Biochemist: The target is a DUF4369 domain-containing protein from Bacteroidota.

Target sequence: MKQYIAIPILAIFALSSCVEKESKIRVQNMLPKALVKNVEWGGIPISSQILPGQTSGTIIVYEDEPYYDIKLPASKPVKFYISLNGDLVYLQTKASFQLNEDDDLTIVIADTTQVFNPLLEKSFSIRNLLKNEPK

Starting nanobody: QVQLVESGGGLVQAGGSLRLSCAASGRSVSDDAMGWFRQAPGKEREFVAVVDSSGGKTDYAHSVKGRFTISRDNAKNTVYLQMNSLKPEDTAVYYCAVGIFLGGVLYFRYWGQGTQVTVSS

Backbone model:
């Protein structure tokens, strides 16, 4: 009987369980006609650009991310900007999104998403922003 | 015709300081927000700092908070960015922008041509 069949299987499972603490995060742009740019969650870059209807690549987040001053579980907003007819609108989500260890999280940006500018206290929906584009 | 002219860029060693200025003309900006953005080669333009019309409220990118200070002088129609403890990753073209408040939303509409900041290690 080969000795390692019993021991390696248990040891492999135990080692895999200790090592595979990967959390996954991505952002989906459900805006029908606006690009979202420089997308971050809690300062962690997610994507430089997400086209309408598309989802970003998946970012792996480890339990301790000292460069970004993040330790999971963490709850952070999403920041991004959109370009509207030559104007740049810098936005932060009103909601924070919690990422736990071993999470697989997809954050959706939609026209109903509540956002605000950094200097303003009152949130608004992206739909209202896209409808009231300034001249 | 609105014009924004940045100045104060240049070459500086890591750990050093620079002060950027942006003078606006053709429009009084005393009712506007003012902002600084930057763009490194091959990257999208990124937010750095913003100040409201009174100078009383500010916000900063995480990467510069505690090192950079935005301020304004409405009598001179000018916004400033004091940059301390500079790092090589702060190397970029820095753009001044005027933020227009419309319908409870802030829109960055008018832009300068930018000033180069280069931080050597």

Structural biologist: The structures here are computed, so every effect on binding is a prediction rather than a measurement.

Biochemist: Numbering each chain sequentially, is R to Y at position 109 of the nanobody harmful or helpful to the complex?

Structural biologist: Very harmful, by prediction. In the parent, the starting design, this CDR3 arginine lies against the target's D87 and forms a salt bridge with it. Tyrosine has no positive charge to offer, which may be why the variant finds no reliable binding position.

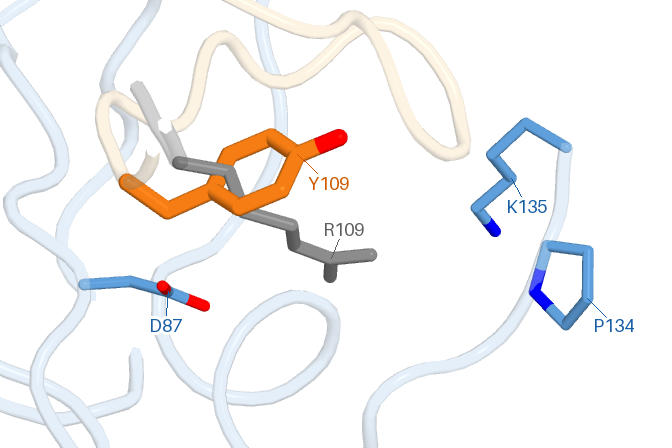
R to Y at position 109 near the target's D87, P134 and K135, with the old side chain gray, the new one orange and target residues blue. Only one of the repeated predictions is pictured each time, with dashes for its possible hydrogen bonds; the text follows the consensus of the predictions, so the two can differ.

Biochemist: Give me a call on R to F at position 109: keep, cut, or indifferent?

Structural biologist: Cut; predicted binding worsens sharply, again with no trustworthy placement. Phenylalanine can neither pair with the charge on the target's D87 nor hydrogen bond to it, so a greasy ring seems a poor substitute.

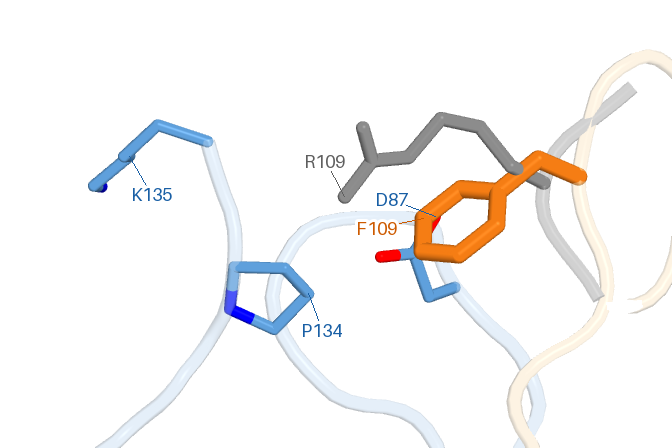
R to F at position 109, overlaid on the parent's pose, with the target's D87, P134 and K135.

Biochemist: Is D to Y at position 59 a neutral change as far as binding goes?

Structural biologist: No, it's predicted to be highly detrimental. The parent's short CDR2 aspartate rests against the target's P118. Aromatic rings often stack well on proline, but this variant has no dependable docking arrangement. Extra bulk or lost charge could be responsible.

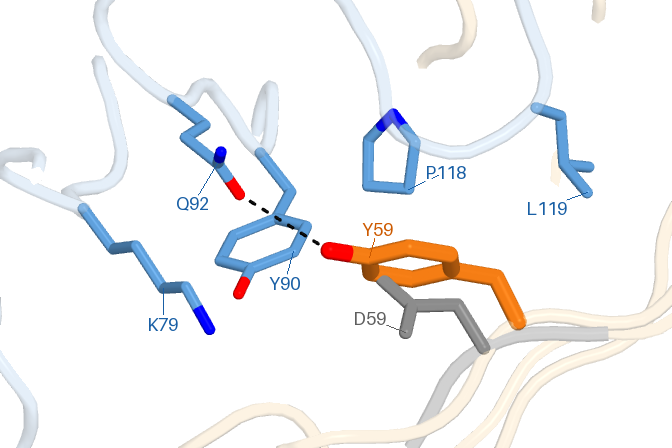
D to Y at position 59, with the target's K79, Y90, Q92, P118 and L119.

Biochemist: How would D to L at position 52 change the interaction with the target?

Structural biologist: It would weaken it greatly, the models suggest. This CDR2 aspartate only grazes the target's L119, whereas leucine settles against it. Two leucines together look chemically favorable, so the contacts don't explain the loss.

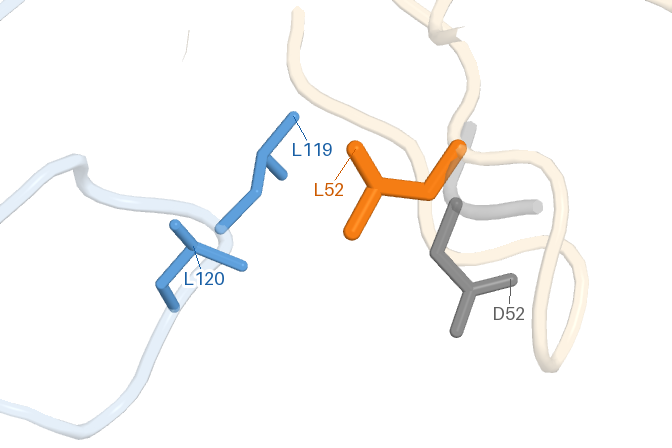
D to L at position 52, beside the target's L119 and L120.

Biochemist: Is Y to L at position 107 harmful or helpful?

Structural biologist: Markedly harmful in the prediction. The CDR3 tyrosine spans the target's D87, V89, L129 and P134, while leucine reaches only V89 and P134. Elsewhere, the binder's R45 and L106 lose backbone hydrogen bonds to the target's N38 and N117, and its F108 loses side-chain contact with the target's L88. I infer that the broad ring helps seat the whole loop.

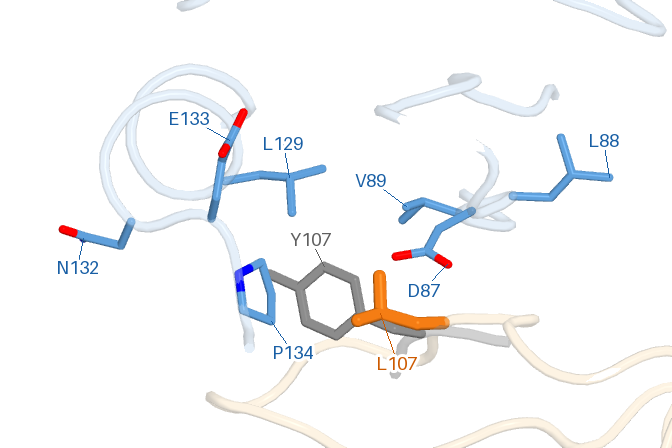
Y to L at position 107, with target residues including D87, V89, L129 and P134.

Biochemist: What's your call on T to S at position 58 together with D to P at position 59?

Structural biologist: Cut; computed binding falls steeply. In the parent, T58 brushes the target's L119 and D59 meets its P118, but the variant can't be placed with confidence. Proline restricts the backbone and removes a charge, although neither mutation is isolated here.

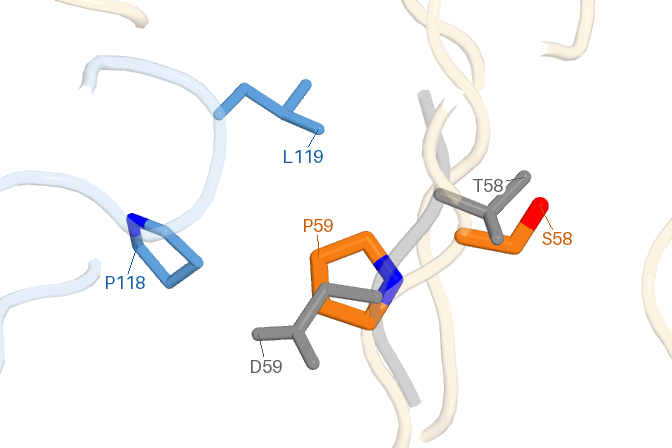
T to S at position 58 and D to P at position 59, near the target's P118 and L119.

Biochemist: Is Y to N at position 107, combined with R to E at position 109, neutral for binding?

Structural biologist: No, the pair is predicted to be severely detrimental, and no convincing complex emerges. Asparagine gives up the ring that covers the target's V89 and L129, while glutamate would put a negative charge beside its acidic D87. Either could be enough.

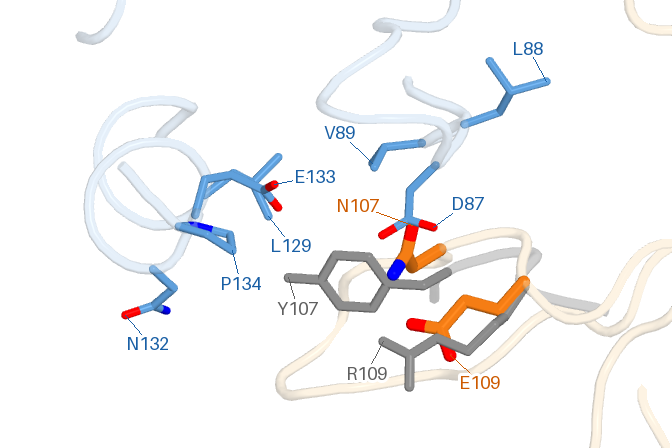
Y to N at position 107 and R to E at position 109, with target residues including D87, V89, L129 and P134.

Biochemist: How would R to H at position 109 change the interaction?

Structural biologist: It's expected to weaken it, though less drastically than the other replacements there. Histidine still touches the target's D87, with a hydrogen bond in place of the salt bridge. It is mostly uncharged at neutral pH, so a polar partner seems to recover only part of what arginine provides.

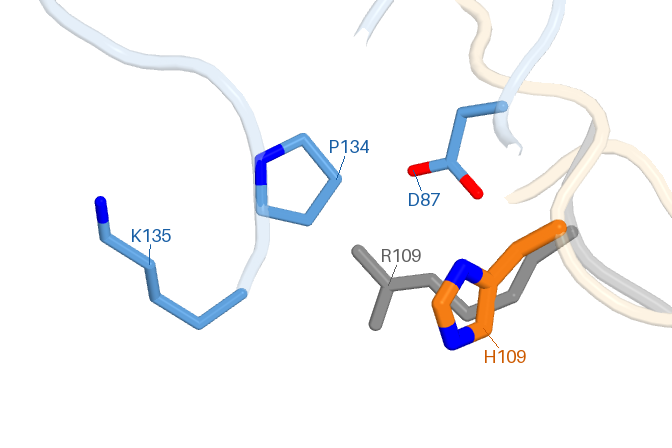
R to H at position 109, with the target's D87, P134 and K135.

Biochemist: Are K to Y at position 57 and L to W at position 106, together, harmful or helpful?

Structural biologist: Strongly harmful, as modelled, and the nanobody docks differently. In the parent, K57 forms a salt bridge with the target's E121 and a hydrogen bond to its L119 backbone, while L106 lies against the target's N117 and makes a backbone hydrogen bond to it. Now Y57 merely skims the target's T112, and W106 sits against the target's V108, pairing backbones with it. Those contacts belong to another binding mode, and I can't say which mutation causes the move.

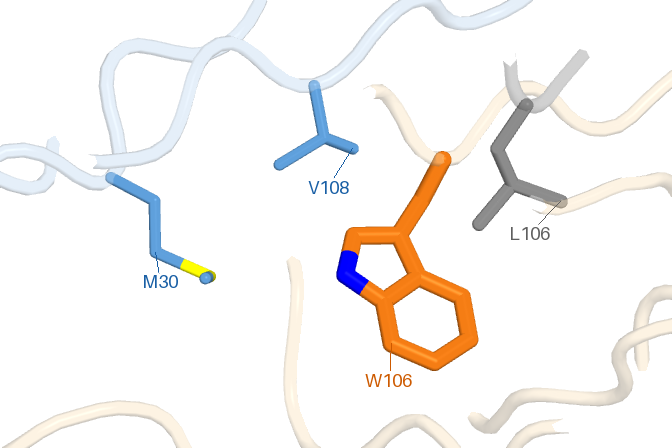
L to W at position 106, with the parent overlaid on the variant's pose and the target's M30 and V108 drawn.

Biochemist: Keep, cut, or indifferent on D to E at position 59?

Structural biologist: Cut; predicted binding is much worse. Glutamate retains the contact with the target's P118 and gains a salt bridge to its K79. However, the binder's L106 loses its backbone hydrogen bond to the target's N117, and the binder's F108 no longer nestles against L88. Since keeping the charge doesn't suffice, aspartate's size and shape probably matter.

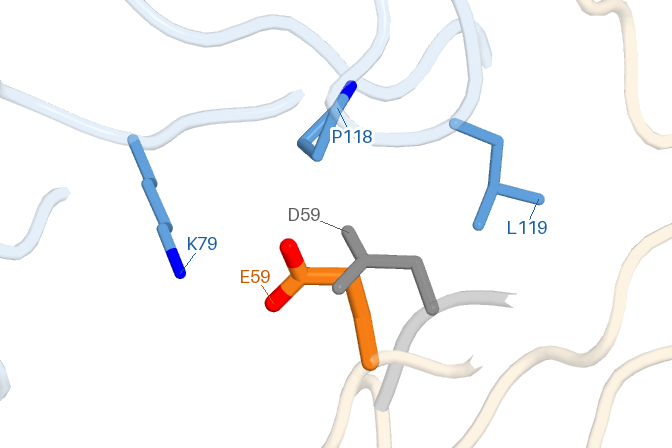
D to E at position 59, with the target's K79, P118 and L119.

Biochemist: Is A to M at position 33 a neutral change?

Structural biologist: No, it's computed to be very detrimental. This CDR1 alanine makes only glancing contact with the target's L119. Methionine might seem a good way to extend that contact, but the variant has no reliable bound position, perhaps because there is too little room.

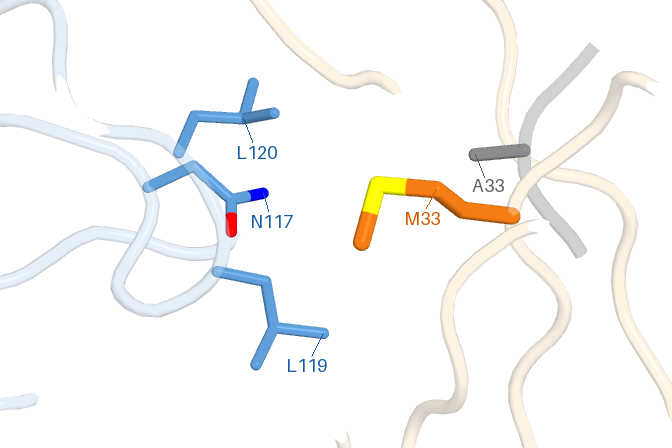
A to M at position 33, near the target's N117, L119 and L120.

Biochemist: How would L to I at position 106 plus R to L at position 109 change the interaction?

Structural biologist: They would weaken it substantially in the prediction, leaving the docking uncertain. Isoleucine reshapes the side chain that meets the target's N117, and leucine can't form the salt bridge to its D87. The other results at 109 make that loss a plausible cause, but isoleucine's own effect is unknown.

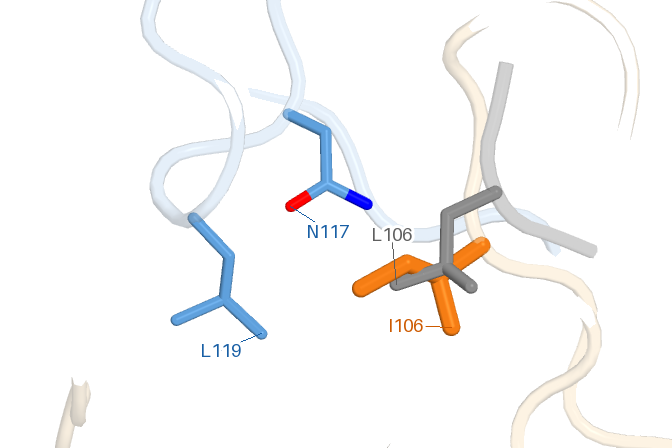
L to I at position 106, beside the target's N117 and L119.

Biochemist: Is A to R at position 33 harmful or helpful?

Structural biologist: Predicted to be very harmful, with no credible placement. Arginine would bring a long, charged side chain to where alanine just reaches the target's hydrophobic L119. Methionine fares badly too, so size is the simpler explanation.

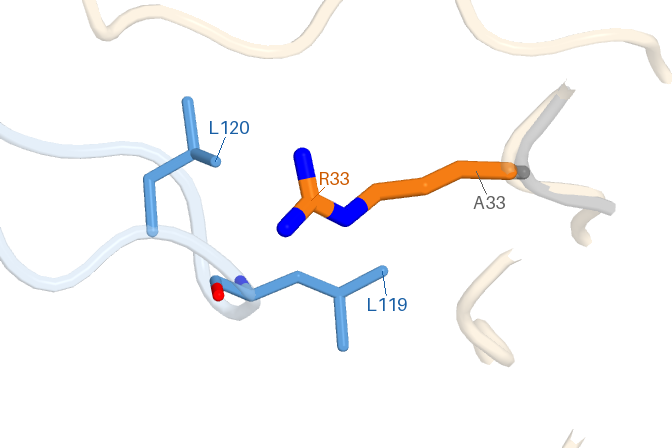
A to R at position 33, overlaid on the parent's pose, with the target's L119 and L120.

Biochemist: Give me a call on I to V at position 100 with G to N at position 104.

Structural biologist: Keep; predicted binding improves, and this variant becomes the parent. Both positions are in CDR3. Neither residue at 100 makes steady contact with the target. Glycine at 104 only skirts the target's N117, L120 and F124, whereas asparagine rests against its K122, a reasonable neighbor for a polar amide. That may help, but so might an indirect effect of valine. The backbone hydrogen bonds from the binder's R45 to N38 and L106 to N117 disappear, so they seem dispensable.

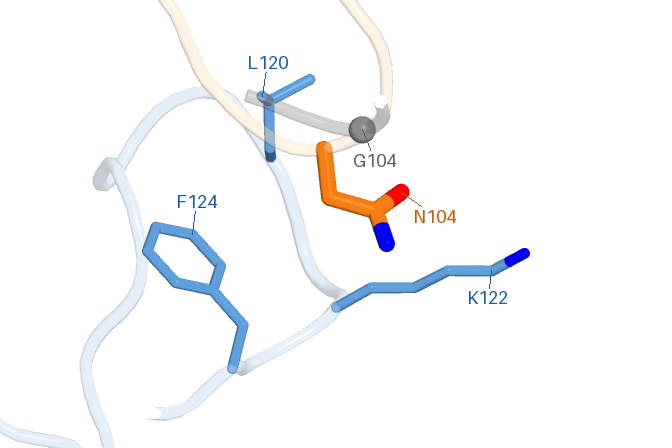
G to N at position 104, with the target's L120, K122 and F124.

Biochemist: On that parent, is V to I at position 105 neutral?

Structural biologist: No, it's predicted to be beneficial, and it carries forward. Both side chains sit against the target's F124 and L129. With the partners unchanged, my inference is that isoleucine's extra carbon fills this hydrophobic patch more snugly.

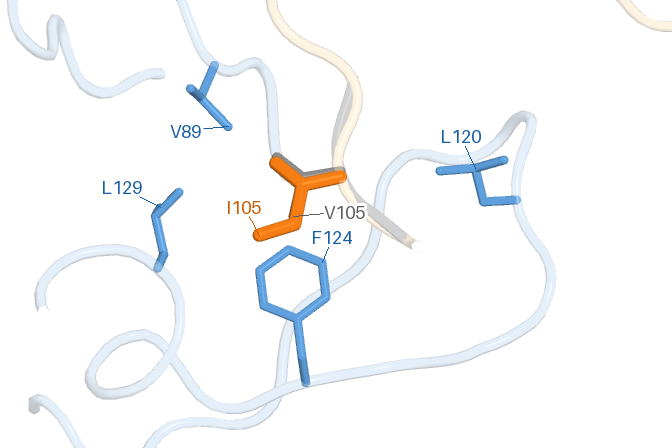
V to I at position 105, among the target's V89, L120, F124 and L129.

Biochemist: How would V to I at position 50 change the interaction?

Structural biologist: It's expected to strengthen it, so this mutation stays too. The CDR2 valine contacts the target's L119, and isoleucine keeps that contact while also reaching the target's Y90. A little more length appears to bridge these hydrophobic surfaces without changing the side chain's branched character.

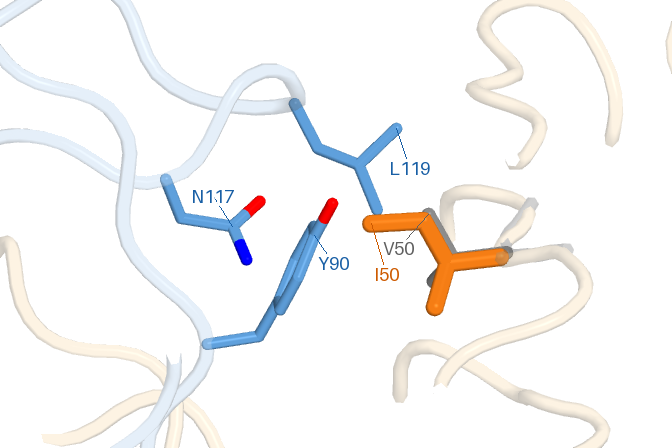
V to I at position 50, with the target's Y90, N117 and L119.

Biochemist: Which design comes out best overall?

Structural biologist: That one, which carries V to I at positions 50 and 105, I to V at position 100 and G to N at position 104. Its predicted binding is far better than the starting design's, and its interface is modelled with confidence.

Final nanobody: QVQLVESGGGLVQAGGSLRLSCAASGRSVSDDAMGWFRQAPGKEREFVAIVDSSGGKTDYAHSVKGRFTISRDNAKNTVYLQMNSLKPEDTAVYYCAVGVFLGNILYFRYWGQGTQVTVSS

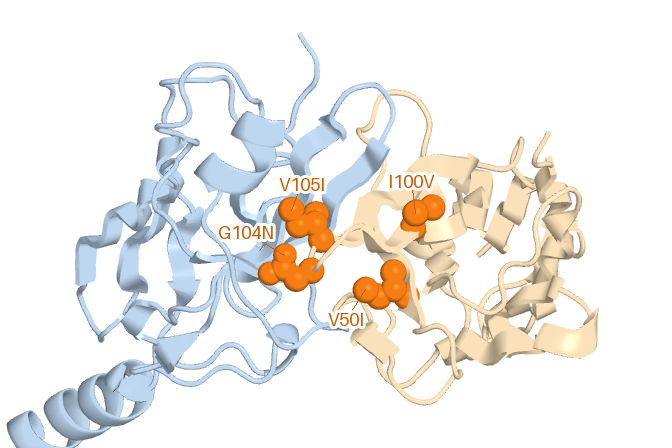
The whole final complex, with the target pale blue, the binder pale orange and the side chains that differ from the start as orange spheres.

Biochemist: So what does this target want from a binder?

Structural biologist: The predictions favor a CDR3 that lies along the target strand running from D87 to Y90. The binder's F108 pairs backbones with the target's L88, which is also covered by that phenylalanine and by framework residues F37 and W111. Position 107 favors tyrosine's broad ring across the target's D87, V89 and L129, and position 109 favors arginine against D87.

Nearby, the models prefer closely fitted hydrophobic side chains: isoleucine at 105 against the target's F124 and L129, and at 50 against its Y90 and L119. The binder's F47 also meets Y90, and its F101 meets L120. Asparagine at 104, beside the target's K122, is favored as tested with valine at 100. Among the charged residues, the binder's E44 pairs with the target's K37, and its short D59 sits by P118 and reaches K79 in the final model.

The predictions argue against removing the positive charge at 109, shrinking the ring at 107, putting long side chains at 33, using leucine at 52 or enlarging the aspartate at 59. A new contact alone is no guarantee, and the modelled gains come from modest changes that preserve the existing fit.